# Mutating a nanobody against a bacterial single-stranded DNA-binding protein

The starting design was a 118-residue nanobody (VHH) set against a mostly helical face of a bacterial single-stranded DNA-binding protein. All structures and binding outcomes here were computed, and none was measured in an experiment.

Target sequence: MIDVNKLLEEAIRETENLKEGEVFLVRDLFKGYMWNRIAVNERLLLGILFLNYVHTNKGCLQAIEKTSSHQQKYKKTQRY

Starting design: EVQLQASGGGLVQPGGSLRLSCAASGITVSAAVMSWYRQAPGKQREVVATITTDGTKYYQDSVEGRFTISRDMAKNTVYLQMNSLKPEDTAVYFCNALLTRGGMRSYWGQGTQVTVSS

This is the structural model for those sequences.
């Protein structure tokens, strides 16, 4: 079974394909059919882990305001 | 060398309590995402509870309200307080540390058996 830590690794790797200034949700880092296969509780944990990663790694990602449906948004920023 | 030593498992009656401990060396528990996983016979390993570096906690739906994850920085130890135990909580429990700075690295402790039976 897919480990949530491996899902986090995949998400982080995909952010390398984003252009500076692009705004995204964690689900945007996965193909739609792949996202649909992730159980709801695993999506929740993945979101918590990704936010923690962004906060602990001062790099190319910034957490910004949430959507109106309470989903955490992120922005690709310039690399240090 | 990172080592995680899980302990505190045992046999308890339904409704009972146990506290699992995960003593860490080679890392500081506040610098890692610390998780408890469990694996019942014939089932896949699943996450039970997680505490992130900034202290955000996650619980699997089936244990929320009954289990509490916490850290003791002085002892460099993570705990899982397990209350109102049910037969379906029977599993081997594992401690996991995830380091995300400079690349992803994951470390596992030995399992500790929890058995809930009348």
């Amino acid at each position: 079974m897919i480990d949530v830590n491996k899902l986090l690794e995949e998400a982080i790797r995909e952010t390398e394909n984003l252009k500076e200034g692009e705004v995204f949700l964690v689900r945007d880092l996965f193909k739609g059919y792949m996202w649909n296969r992730i159980a709801v509780n695993e999506r929740l944990l993945l979101g918590i882990l990704f936010l923690n990663y962004v906060h602990t790694n001062k790099g190319c990602l910034q957490a910004i305001e949430k959507t109106s449906s309470h989903q955490q948004k992120y922005k690709k920023t310039q690399r240090y | 060398e990172v080592q995680l030593q899980a302990s505190g498992g045992g046999l308890v009656q339904p409704g009972g309590s146990l506290r699992l401990s995960c003593a860490a060396s080679g890392i500081t528990v506040s610098a890692a995402v610390m998780s408890w996983y469990r694996q019942a016979p014939g089932k896949q390993r699943e996450v039970v509870a997680t505490i992130t570096t900034d202290g955000t906690k996650y619980y699997q739906d089936s244990v929320e309200g009954r289990f509490t994850i916490s850290r003791d920085m002085a002892k460099n130890t993570v705990y899982l307080q397990m209350n109102s135990l049910k037969p379906e909580d029977t599993a081997v429990y594992f401690c996991n540390a995830l380091l995300t700075r400079g690349g992803m690295r994951s470390y596992w402790g030995q399992g500790t058996q929890v058995t809930v039976s009348s």

Residues are numbered sequentially along each chain, not by an antibody scheme. CDR2 lay along one target helix, with Y58 against target L44, L45 and I48, T50 against L45, and T52 and T53 at N52. V33 in CDR1 met target L49, while framework V47 and Q44 met L45 and M1. In CDR3, L98 and M104 rested on another target helix at N5, L8 and E9. This design was the first lead.

## Trial 1: T53S+T100V+G102K

Binder T53 hydrogen-bonded to target N52. In CDR3, T100 grazed target L8, Y53, T56 and N57, and G102 grazed N57. Predicted binding was essentially unchanged, and the mutations were not kept. S53 retained a hydrogen bond to N52, V100 settled against target L8 and Y53, and K102 found no stable partner.

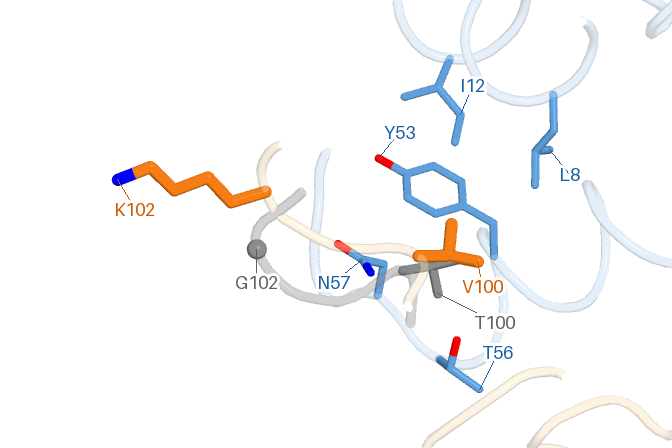
T100V and G102K near target L8, Y53, T56 and N57, with old side chains in gray, new ones in orange and target residues in blue. Throughout, dashed lines are the polar contacts of just the one model drawn; a bond that most other predictions lack is treated as absent in the text.

## Trial 2: T100M

Binder T100, with its light contacts around target Y53, was mutated alone. Computed binding stayed level, so the starting design remained the current lead. The longer methionine lay against target N52 and Y53, and its backbone hydrogen-bonded to N57. Binder Y58 lost target L44, which may have offset the gain.

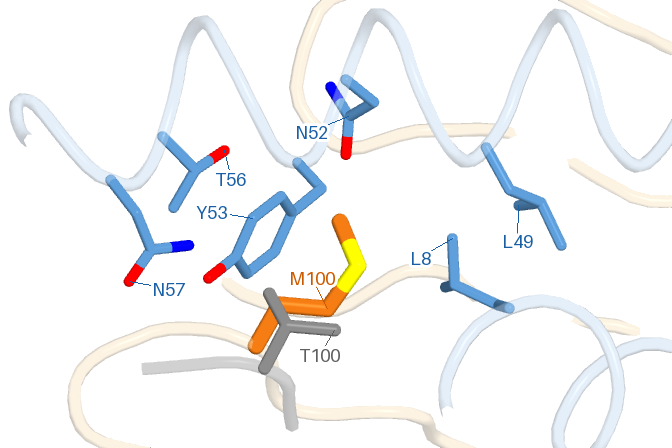
T100M with target L49, N52, Y53 and N57.

## Trial 3: T53N+Y58L+L98H

Binder T53 bonded to target N52, Y58 covered L44, L45 and I48, and L98 touched N5. Predicted affinity fell, and the set was dropped. The nanobody shifted: N53 had no lasting contact and L58 missed I48, although H98 hydrogen-bonded to N5 and framework R45 formed a salt bridge with target D3. These gains apparently did not replace the hold of CDR2.

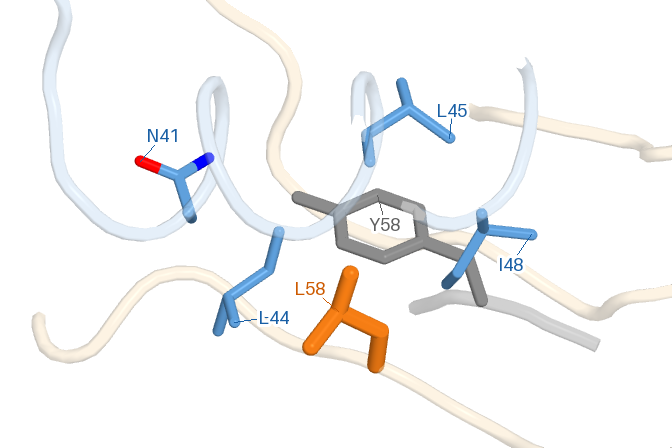
Y58L with target N41, L44, L45 and I48.

## Trial 4: Y58W

Binder Y58 lay across the hydrophobic patch of target L44, L45 and I48. Predicted binding was stronger, and this variant became the current lead. Tryptophan kept the whole patch and extended to target N41, hydrogen-bonding to its backbone. Binder D61 also engaged N41, and M104 reached target I12. The indole probably suits this spot because it combines a broad nonpolar face with an NH donor.

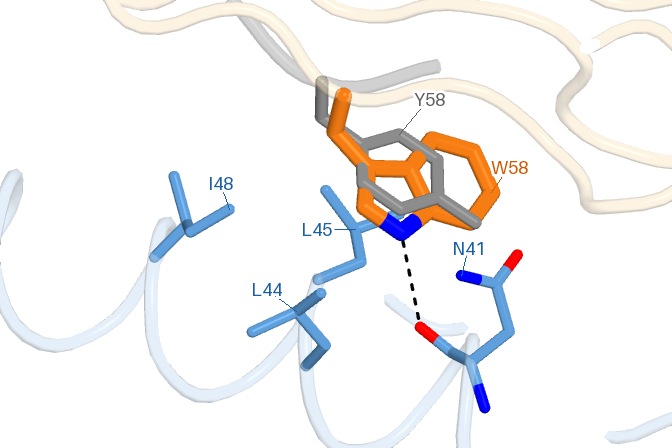
Y58W with target N41, L44, L45 and I48.

## Trial 5: V33L+N96K+S106T

Binder V33 sat against target L49, while N96 and S106 in CDR3 only brushed N5. Computed binding went down sharply, and the current lead stood. L33 added target N52 and K96 hydrogen-bonded to N5, but T106 made no lasting contact, and binder T52 and L98 lost N52 and N5. The larger side chains may have displaced their neighbours, though the contacts hardly explain so large a drop.

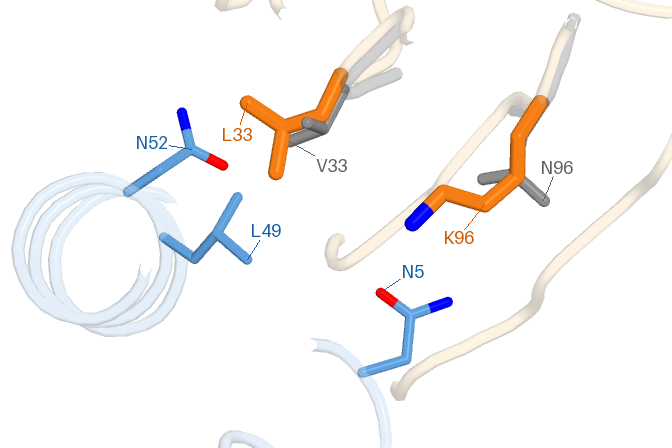
V33L and N96K with target N5, L49 and N52.

## Trial 6: T100M

In the current lead, binder T100 skimmed target N52, Y53, T56 and N57. The calculation was again indifferent to methionine, and it was not adopted. M100 contacted target L49, N52 and Y53 and made the backbone bond to N57, while binder T52 lost N52. A closer fit here seemed insufficient by itself.

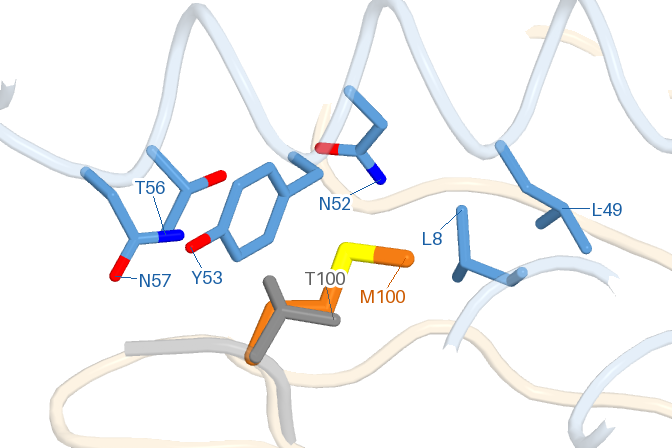
T100M with target L49, N52, Y53 and N57.

## Trial 7: T52I+T56P+Y59H

In CDR2, T52 touched target N52, binder T56 touched I48, and Y59 grazed N41. The combination was disfavored by the calculation and discarded. I52 reached both I48 and N52, P56 lost its contact, and H59 stayed marginal. Proline lacks a backbone NH and might have strained the loop, but it was not tested alone.

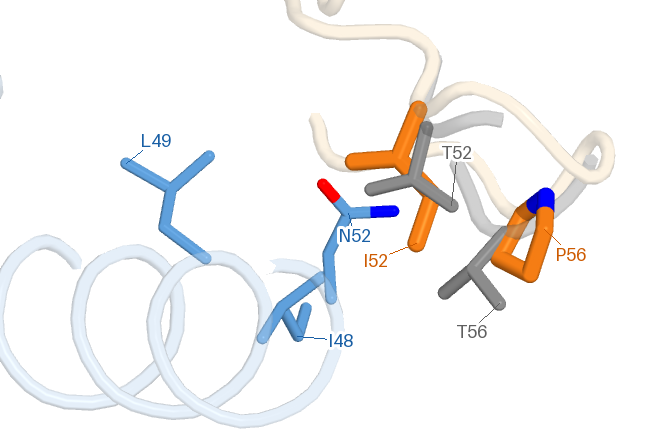
T52I and T56P with target I48, L49 and N52.

## Trial 8: T56M+W58M+G102S

Binder T56 touched target I48, W58 spanned N41 to I48, and the G102 backbone hydrogen-bonded to N57. Predicted binding was much weaker, so none was retained. M56 moved to target L51 and N52, M58 held only L45 and I48, and S102 lost the N57 bond. Binder D61 also let go of N41. Loosening both CDR2 and CDR3 plausibly accounted for the loss.

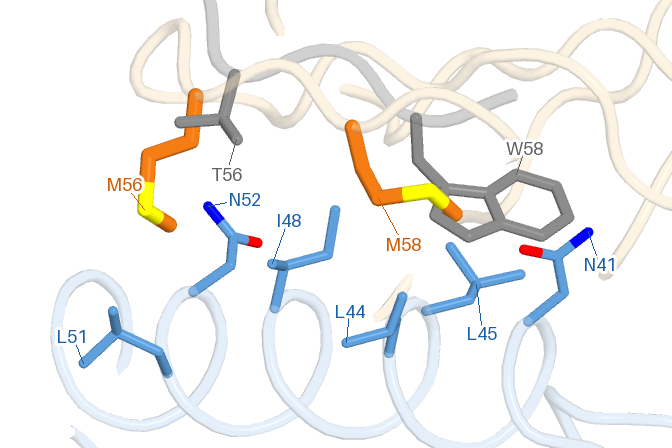
W58M and T56M with target N41, L45, I48, L51 and N52.

## Trial 9: T50S+T53I+R101L

Binder T50 rested on target L45, T53 bonded to N52, and R101 in CDR3 lay loosely near target T56 and N57. Predicted affinity fell, leaving the current lead in place. S50, a methyl group smaller, only grazed L45, and I53 had no polar group to offer N52. Either loss could have mattered. L101 remained peripheral.

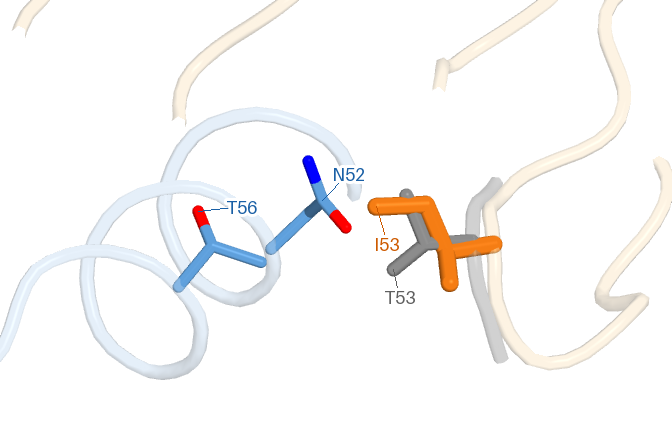
T53I with target N52 and T56.

## Trial 10: T53Y+N96K+R101F

Binder T53 supplied its bond to target N52, while N96 and R101 had only faint contacts, with N5 and with target T56 and N57 respectively. Computed binding went down, and the variant was set aside. Y53 of the binder lay against target N52, H55 and T56, but bonded to H55 instead of N52. K96 and F101 added little, and binder L98 lost N5. The exchange of hydrogen bonds may have been unfavorable.

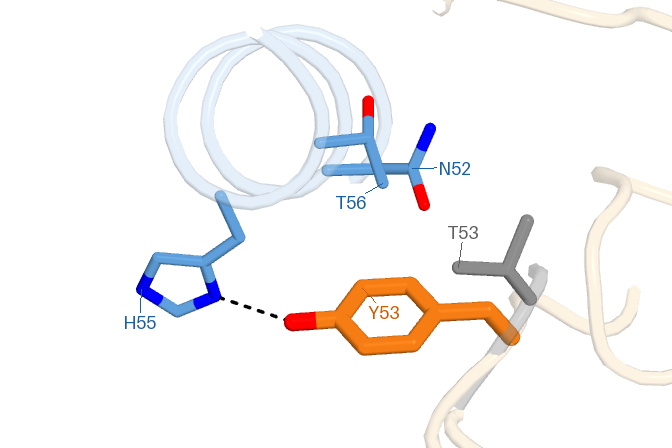
T53Y with target N52, H55 and T56.

## Trial 11: T53N

Binder T53, the hydrogen-bond partner of target N52, was changed alone. Predicted affinity held steady, and threonine stayed. N53 preserved the bond and also touched target T56, suggesting that another small polar residue can serve here and that T53N alone did not explain trial 3.

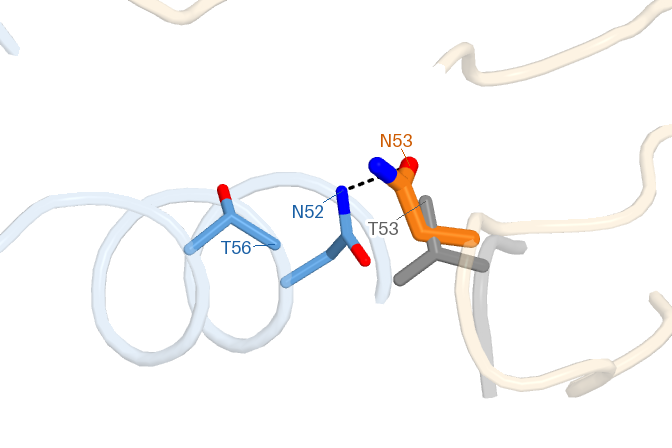
T53N with target N52 and T56.

## Trial 12: S106N

Binder S106 lay just within reach of target N5. Computed binding hardly moved, and the current lead was kept. N106 hydrogen-bonded to N5 while binder L98 lost that residue, so one contact may simply have replaced another.

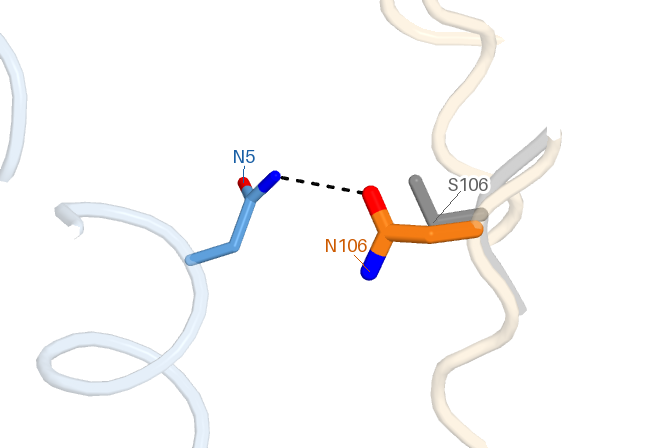
S106N with target N5.

## Trial 13: T53F+T100N+R101L

Binder T53 bonded to target N52, and T100 and R101 both skimmed target T56 and N57. The calculation strongly disfavored the set, which was dropped. F53 lay against target N52 and H55 with no hydrogen bond, N100 bonded to target T56, and L101 had no stable contact. Losing the polar link to N52 probably contributed, but the mutations could not be judged separately.

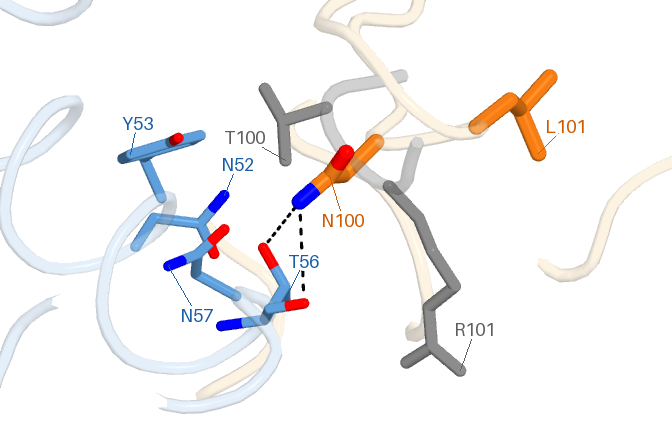
T100N and R101L with target N52, Y53, T56 and N57.

## Trial 14: D54E+T100M+M104L

D54 in CDR2 had no stable partner, T100 made light contacts around target Y53, and M104 rested on target L8, E9 and I12. Predicted affinity rose, and all three mutations entered the current lead.

E54, longer by one methylene, reached target H55 and hydrogen-bonded to it. M100 covered target L49, N52, Y53 and T56, with its backbone bonded to N57. L104 kept the old contacts and added target Y53, so two nonpolar side chains now met that ring. Because T100M alone had been neutral, the gain likely required D54E, M104L or their interplay with it.

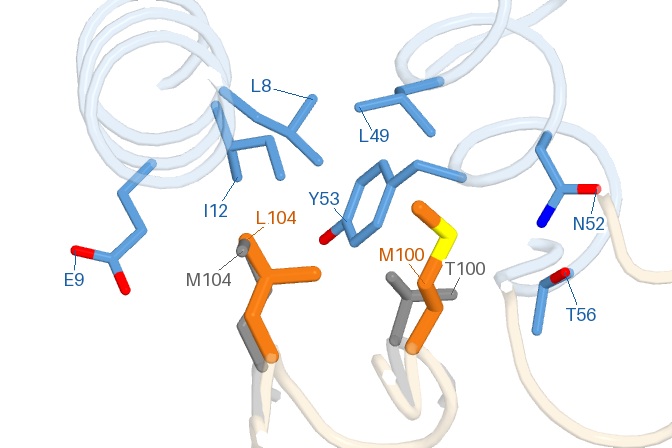
T100M and M104L with target L8, E9, I12, L49, N52 and Y53.

## Trial 15: W58Q

Binder W58 hydrogen-bonded to target N41 and covered L44, L45 and I48. With glutamine, predicted binding was weaker, so tryptophan stayed. Q58 touched only L45 and I48, and the backbone of binder Y59 lost its bond to N41. Though able to donate hydrogen bonds, glutamine evidently did not replace the ring's reach and surface.

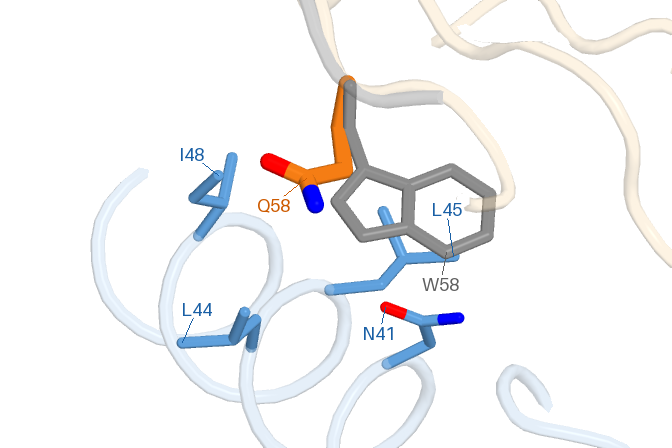
W58Q with target N41, L44, L45 and I48.

## Trial 16: W58T+M100I+G103F

Binder W58 spanned target N41 to I48, M100 covered L49, N52, Y53 and T56, and G103 grazed N57. Computed binding was about the same, and the current lead was retained. T58 touched only I48, I100 kept most of methionine's contacts, and F103 had no steady partner. Binder T52 regained target N52, and N96 and L98 engaged N5. These may have compensated, but the contacts do not clearly explain why losing tryptophan was tolerated.

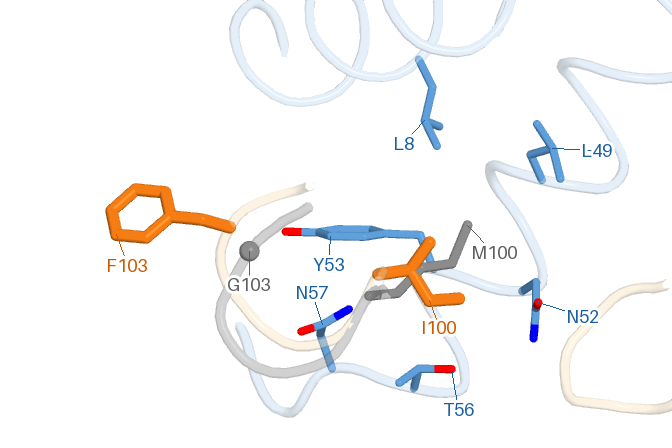
M100I and G103F with target L49, N52, Y53, T56 and N57.

## The final design

The best design came from trial 14 and carried D54E+Y58W+T100M+M104L. Its predicted binding was stronger than the start's, and its interface was modelled with confidence.

Final sequence: EVQLQASGGGLVQPGGSLRLSCAASGITVSAAVMSWYRQAPGKQREVVATITTEGTKWYQDSVEGRFTISRDMAKNTVYLQMNSLKPEDTAVYFCNALLMRGGLRSYWGQGTQVTVSS

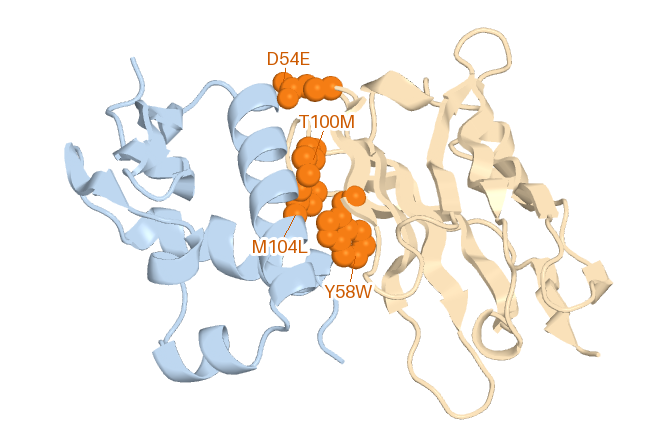
The final complex, with the target in pale blue, the binder in pale orange and side chains differing from the start as orange spheres.

## What this target wants from a binder

The predictions favored tryptophan at binder position 58, covering target L44, L45 and I48 and bonding to N41. It was the only mutation to raise computed binding alone. Smaller residues there were disfavored, except threonine within one combination. Binder V33, V47, T50 and T56 completed the cover of this helix.

At binder position 53, the predictions favored a small polar side chain bonded to target N52: threonine, serine or asparagine. Glutamate at 54, reaching target H55, was favored together with methionine at 100 and leucine at 104, which gathered nonpolar surface around target Y53, L8 and I12. G102 added a backbone bond to target N57.

The predictions argue against bulky or hydrophobic residues at 53, lysine at 96, hydrophobic replacements for R101 and proline at 56, although each was tested only in combination. Extra hydrogen bonds to target N5 brought no computed gain, and new contacts often came at the cost of existing ones.